The target is the tetratricopeptide repeat protein 5 OB fold domain-containing protein from Aegilops tauschii subsp. strangulata, possibly a single domain of it.

Target sequence: PSPPQQIASPPRETMSREASGASVSSAPVPEPERQQGQGNQGEEAGWTPLEKVADKVEELYSLRDTFFPRDPSEKSASLRACADAALGVLDSLPPEQRKSPEERVIYEFLMGKILDVFPDYCKEAEEHLSKAVKLNPSLVDAWLCLGNCIWKKGNLASARNCFLLALSKVN

Starting minibinder sequence: DDDDDDDDDDDDDDDDDDAEDALIRRIARDLLAYILELIQRGSASPEEIPRLLYRMYRLLSSLSSDPSVVSFIRRLVRSLA

Here is the predicted structure of the unmutated complex.
């Protein structure tokens, strides 16, 4: 188990929010809806390594959207540290974690999404995201990220097409 | 008396638009993150920022003609200007 489960864990499990009135928890993370409250204890055992990377990517993008320090270099450094951590986990996955077609799609998508978190256009992100949509053209999130990546290099027509494809696939 | 105003106009407007709205908001957030970072880094000149906002507005508006979505996009762009 990771470090510290340290007792600092509060008296109630994860807080939750009941009332939480008191010290309001900071912004909630999206995953609650997925694994609820730390969910099911057995469910953690079901996380694949790629799902753990996906959670890190969600945290990375939350950082992008909520952390606005006075010194912009602090944001850049935090994003880079977070992105490097996610890339490191992703790069350490054994090849068999990418053998199925579904896992390969997720790998390429996560790689591209991590690389696209920065404001500067990243050609490598575009390459990974393009591969993800080629492998699974129904993956809405990959079209979204590809459009965002392409928009940064100024190609609005292609970005729009990516976004329209994402919209056409959302139910 | 605040207890039983159950009225009803309940809020079930149209759920099928929620997924599209959520996706468009996500797109907008990503496009805004780029512009905000350029502003924060000082990398965009005062003339470039309005142009980027206009490009973002045109791109987002081309994704939907639903008036409520268009209104949301306009409000979002205005909050940055």
């Amino acid at each position: 188990p990771s470090p510290p489960q340290q007792i600092a864990s509060p008296p109630r499990e994860t807080m939750s929010r009941e009332a939480s009135g008191a010290s309001v928890s900071s912004a909630p993370v999206p995953e609650p809806e997925r694994q609820q409250g730390q969910g099911n204890q057995g469910e953690e055992a079901g996380w694949t390594p790629l799902e753990k990377v996906a959670d890190k990517v969600e945290e990375l993008y939350s950082l992008r959207d909520t952390f606005f320090p006075r010194d912009p270099s602090e944001k850049s450094a935090s994003l880079r540290a977070c992105a490097d951590a996610a890339l490191g986990v992703l790069d350490s996955l054994p090849p068999e974690q990418r053998k199925s077609p579904e896992e390969r799609v997720i790998y390429e998508f996560l790689m591209g999404k991590i690389l696209d978190v920065f404001p500067d256009y990243c050609k490598e992100a575009e390459e990974h995201l393009s591969k993800a949509v080629k492998l699974n053209p129904s993956l809405v999130d990959a079209w979204l990220c590809l459009g965002n990546c392409i928009w940064k290099k100024g190609n609005l027509a292609s970005a729009r097409n990516c976004f329209l494809l994402a919209l056409s696939k959302v139910n | 008396d605040d207890d039983d105003d159950d009225d009803d106009d309940d809020d079930d407007d149209d759920d099928d638009d929620d997924a599209e709205d959520a996706l468009i908001r996500r797109i907008a957030r990503d496009l805004l993150a780029y512009i905000l970072e350029l502003i924060q880094r000082g990398s965009a000149s005062p003339e470039e920022i309005p142009r980027l906002l206009y490009r973002m507005y045109r791109l987002l508006s081309s994704l939907s003609s639903d008036p409520s979505v268009v209104s949301f996009i306009r409000r979002l762009v205005r909050s940055l200007a």

All structures and changes in binding described here are computational predictions rather than experimental observations.

The first variant introduces D30E and L59Y into the starting binder, and predicted affinity is much lower. In helix 2, D30 forms a salt bridge with target R64 and rests against target N148; the longer glutamate keeps the bridge but leaves N148. In helix 3, L59 sits against target W151, R160 and F163. Tyrosine retains these partners, reaches target L156 and A159, and hydrogen-bonds to the backbone of L156 and R160. However, binder L31 and I35 lose their packing on target F163 and W151, respectively. The larger ring may displace its neighbors, although the two mutations cannot be judged separately. The starting design remains the incumbent.

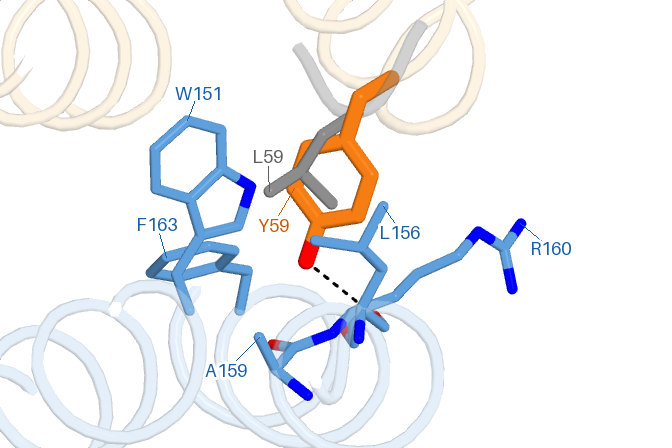
L59Y is shown beside target W151, L156, A159, R160 and F163, with the old side chain in gray, the new one in orange and target residues in blue. Dashes in these pictures mark polar contacts in a single prediction; a bond that most other predictions lack is treated as absent in the text.

With R26Q and L59M together, the modelled interface deteriorates sharply. R26, in binder helix 2, pairs with target D141 in the incumbent, and neutral glutamine cannot supply that charge. Methionine keeps position 59 hydrophobic but is longer and more flexible than leucine. The variant has no reliable bound arrangement, so its contacts cannot be examined. Loss of the salt bridge is a plausible cause, and neither mutation is kept.

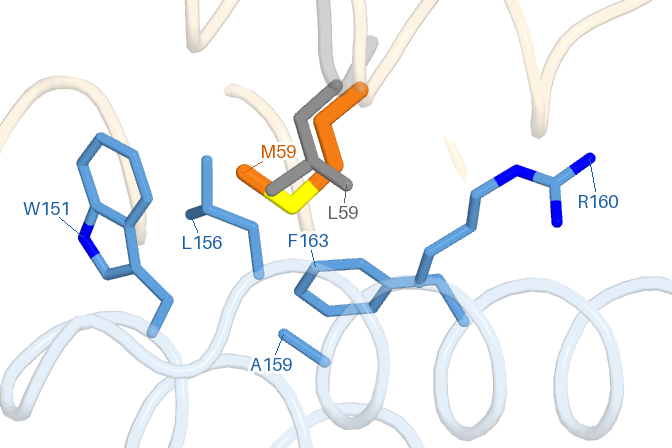
L59M is overlaid on the earlier design's pose, near target W151, L156, A159, R160 and F163.

The single mutation R55W gives a much lower predicted affinity. R55 lies in binder helix 3 and leans on target L156. Tryptophan might seem a good partner for a leucine, yet this variant cannot be placed on the target with confidence. The site may suit a flexible chain with a solvent-friendly tip better than a rigid, bulky ring, but there are no new contacts with which to test that inference. R55 stays.

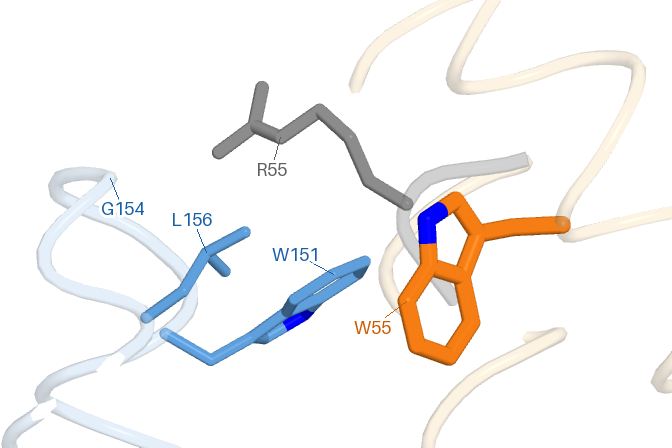
R55W is superimposed on the earlier design's pose, with target W151, G154 and L156.

When the binder carries L59D, the modelled interface deteriorates. Aspartate gives up leucine's packing against target W151, R160 and F163, leaving a hydrogen bond to W151. Binder L31 also separates from target F163, and binder S62 no longer packs against target R160. New hydrogen bonds, from binder D30 to target N148 and from binder R55 to the backbone of target W151, do not compensate. A short, charged side chain probably covers this aromatic surface poorly and is costly to remove from water. The incumbent is unchanged.

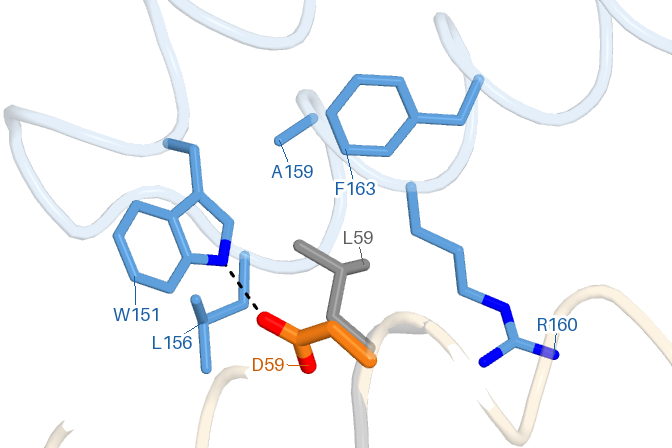
L59D is shown with target W151, L156, A159, R160 and F163.

Pairing R26M with L59M makes predicted affinity far lower, and again no dependable model of the complex emerges. Methionine preserves much of arginine's length at position 26 but cannot form the salt bridge to target D141. Both a polar and a hydrophobic neutral replacement have now fared badly, which is consistent with a need for positive charge. Each was accompanied by L59M, however, so the cause is not isolated. The variant is discarded.

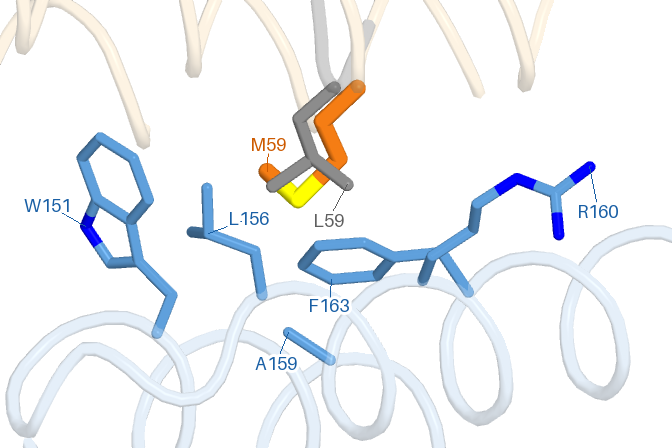
L59M from the R26M variant is laid onto the earlier design's pose, among target W151, L156, A159, R160 and F163.

The next variant carries L36K, in binder helix 2, and the modelled interface improves. Neither side chain makes a persistent contact with the target, so direct contacts do not explain the result. Nearby, binder D30 gains a hydrogen bond to target N148, and binder Y34 gains hydrogen bonds to target R64 and the backbone of target D116. Some packing is lost, including binder R29 on target D65, binder L31 on target F163 and binder Y34 on target W151. Lysine may be more comfortable than leucine at an exposed position and may let the helix settle slightly differently. The L36K variant becomes the incumbent.

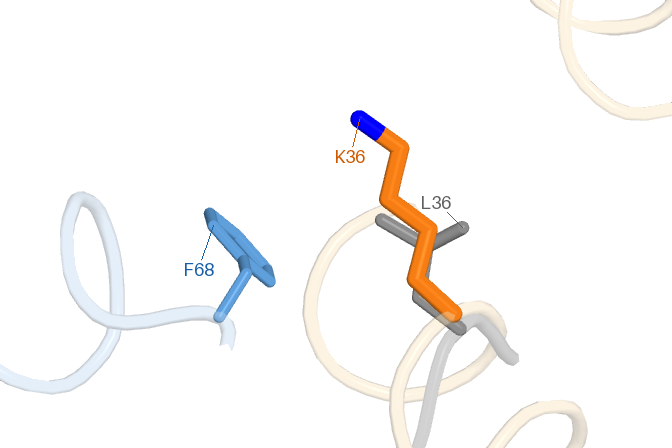
L36K is shown near target F68.

Tested alone on this incumbent, L59M leaves predicted affinity about the same. Methionine maintains leucine's contacts with target W151, R160 and F163 and adds target L156. Binder Y34 returns to target W151 at the expense of its new hydrogen bonds and its contact with target F118. Position 59 thus appears to accept either of these medium-sized hydrophobic residues. This points to the R26 mutations as the likelier cause of the large losses in the two earlier pairs, although those variants lacked K36. L59 is retained.

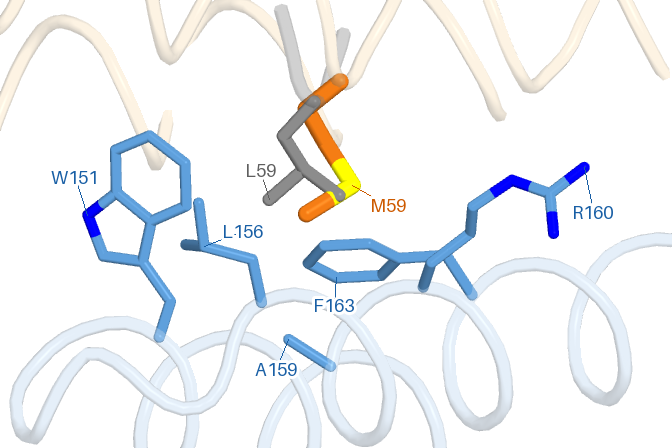
L59M is shown against target W151, L156, A159, R160 and F163.

D2E produces no appreciable change in the modelled interface. The position lies in helix 1, within the binder's acidic N-terminal stretch, and neither residue engages the target steadily. The mutation conserves the charge and adds only a methylene group away from the binding site. It is not carried forward.

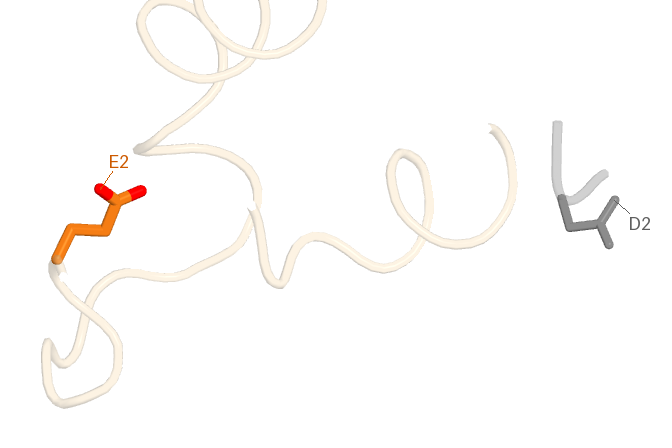
D2E is shown with the old binder laid onto the new pose, and no target residue is close enough to be drawn.

For D16V, predicted affinity is essentially unchanged. This residue lies in the loop before binder helix 2, where aspartate and valine alike only graze target N171. Exchanging a charge for a small hydrophobic group probably matters little at so marginal a contact. The incumbent keeps D16.

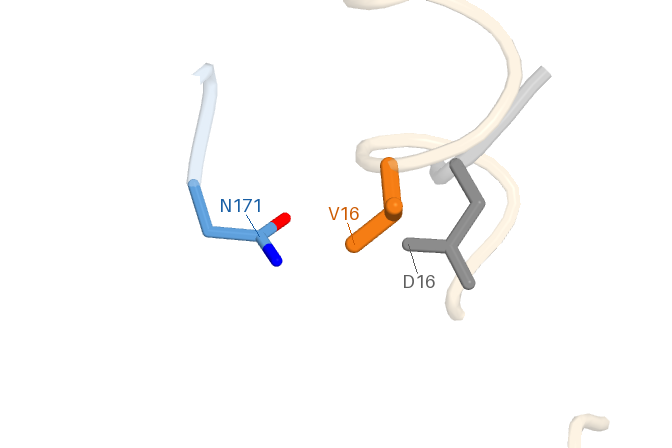
D16V is shown next to target N171.

With L31Q, in binder helix 2, the modelled interface holds roughly steady. Glutamine lies against target W151 as leucine does, while binder Y34 trades packing on target N148 for target R64, V117 and W151. The methylene groups and flat amide of glutamine can both rest on an aromatic ring, which may explain why added polarity is tolerated here. The mutation is not adopted.

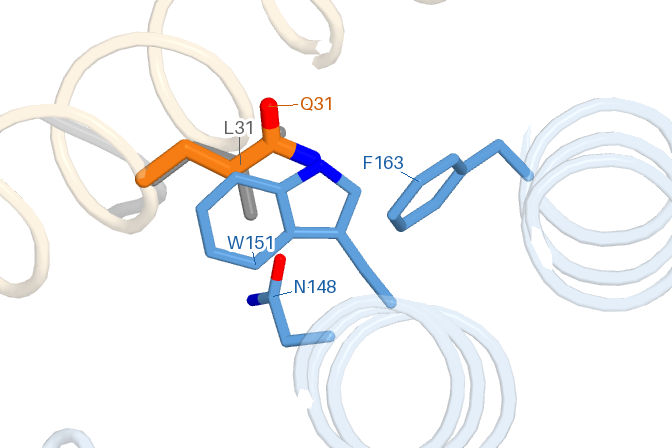
L31Q is shown with target N148, W151 and F163.

Combining L23Y and E37Y, both in binder helix 2, lowers predicted affinity. L23 occupies a hydrophobic patch formed by target V140, L144, A166, L167 and V170; tyrosine stays on the patch but loses A166. At position 37, tyrosine keeps glutamate's contacts with target K75 and P119, reaches target L79 and hydrogen-bonds to target S76. One interpretation is that the flat ring at position 23 fits less snugly than leucine and outweighs those additions, but either mutation could be responsible. Both are dropped.

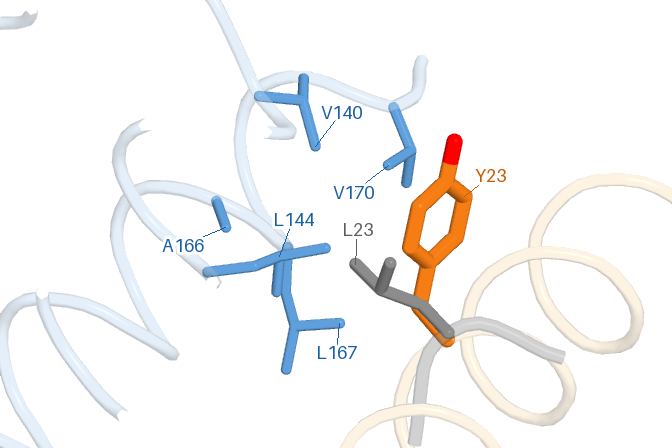
L23Y is shown with target V140, L144, A166, L167 and V170.

A variant with A19Q and D30F shows a large deterioration in the modelled interface. At position 19, early in binder helix 2, both residues touch target V170. The change at position 30 is more extensive: phenylalanine packs against target Y61, L144 and N148 but forfeits the salt bridge to target R64 and the hydrogen bond to N148. Binder Y34 also loses its hydrogen bonds to target R64 and the D116 backbone. Disruption of this polar network is the likelier explanation, though A19Q is not tested alone. The L36K design remains the incumbent.

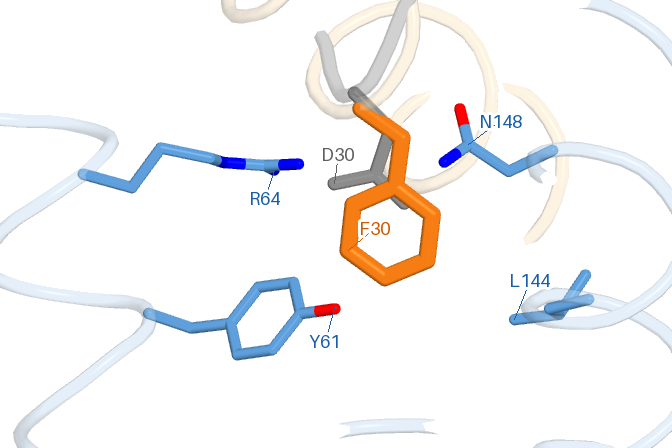
D30F is shown among target Y61, R64, L144 and N148.

Introducing E37M and Q40H into binder helix 2 gives a higher predicted affinity. Methionine preserves the contacts of E37 with target K75 and P119 and adds target R64, presumably lying along the hydrocarbon portions of the two basic side chains. Q40 only brushes target F68 and P72, whereas histidine packs against target F68, P69, P72 and K75 and hydrogen-bonds to the P69 backbone. Its ring suits aromatic and proline surfaces while still offering a polar nitrogen. Binder Y34 also gains packing on target R64 and V117 and a hydrogen bond to the side chain of target D116. The gain cannot be divided between the mutations, and both enter the new incumbent.

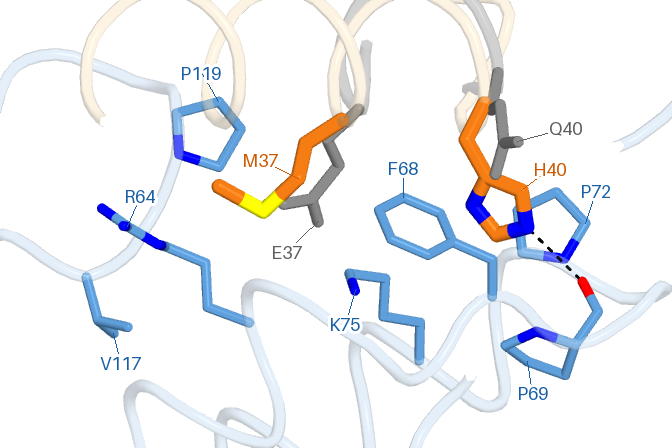
E37M and Q40H are shown with target R64, F68, P69, P72, K75, V117 and P119.

After K36I and L63A are introduced, the modelled interface deteriorates markedly. K36 now rests on target F68, a contact that isoleucine keeps. L63, in binder helix 3, covers target F163, L164 and L167, whereas alanine loses F163 and scarcely reaches the two leucines. Binder Y34 loses its bond to the side chain of target D116, and binder H40 its packing on target P69. A gap in the hydrophobic packing is a reasonable explanation, but removing the previously beneficial lysine may contribute too. Neither mutation is retained.

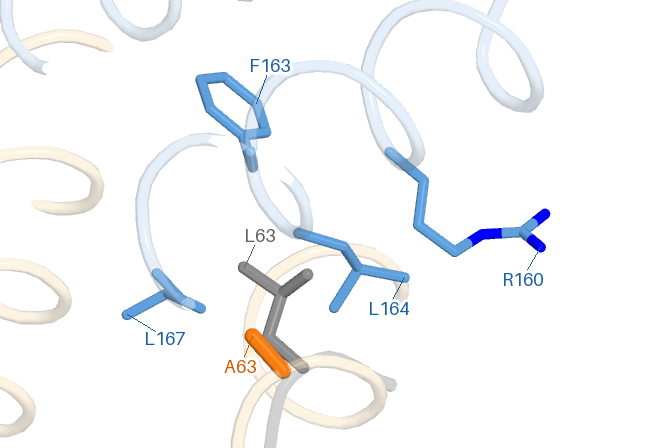
L63A is shown with target R160, F163, L164 and L167.

Y34R, in binder helix 2, leaves predicted affinity at about the incumbent's level. Tyrosine hydrogen-bonds to target R64 and D116 and packs against target R64, V117, F118, P119, N148 and K152. Arginine instead bonds to the backbone of target P119 and K152 and lies against those residues and target W151. Binder M56 gains contact with target W151, while binder D30 loses its hydrogen bond to target N148. A large side chain capable of both packing and hydrogen bonding can apparently serve here in more than one way. Y34 is kept.

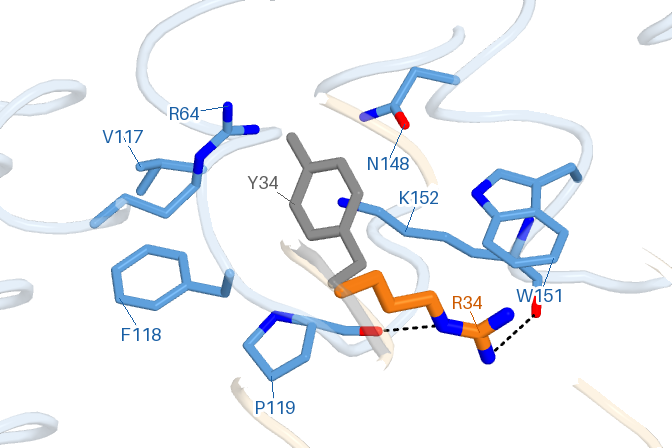
Y34R is shown among target R64, V117, F118, P119, N148, W151 and K152.

The best design overall carries L36K, E37M and Q40H. Its predicted affinity is much higher than that of the starting design, and its interface is modelled with confidence.

Final sequence: DDDDDDDDDDDDDDDDDDAEDALIRRIARDLLAYIKMLIHRGSASPEEIPRLLYRMYRLLSSLSSDPSVVSFIRRLVRSLA

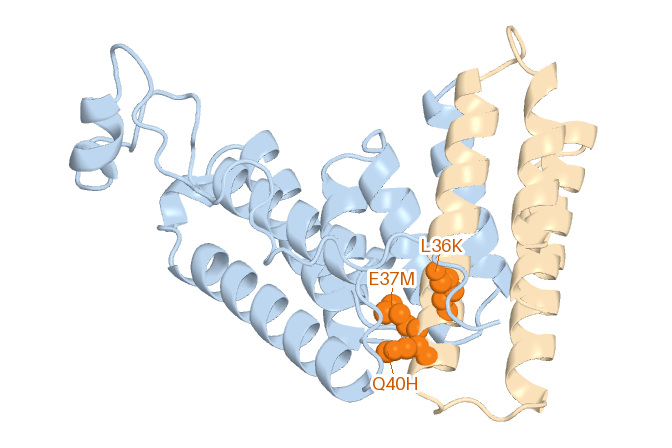
The whole final complex is shown with the target in pale blue, the binder in pale orange and the side chains that differ from the start as orange spheres.

The predictions favor a binder that covers the target's hydrophobic surface with medium-sized nonpolar side chains. Binder L23, I24 and I27 lie across the patch around target L144, F163 and L167, while L59 and L63 pack around target F163. Position 59 accepts leucine or methionine but is poorly served by aspartate. Variants containing tyrosine at 23 or 59, or alanine at 63, fare worse, although each also carries a second mutation.

Beside this surface, the predictions favor keeping the charge pairs of binder R26 with target D141 and binder D30 with target R64, again on evidence from paired mutations. Binder R41 also pairs with target D120 but is untested. Position 34 suits a large hydrogen-bonding residue, either tyrosine or arginine, and position 31 tolerates glutamine. Arginine is strongly preferred to tryptophan at position 55, whereas the mutations at 2 and 16 make little difference. The predicted gains come from the later part of helix 2: lysine at 36, and methionine at 37 together with histidine at 40, which extend the interface over target R64, F68, P69, P72 and K75.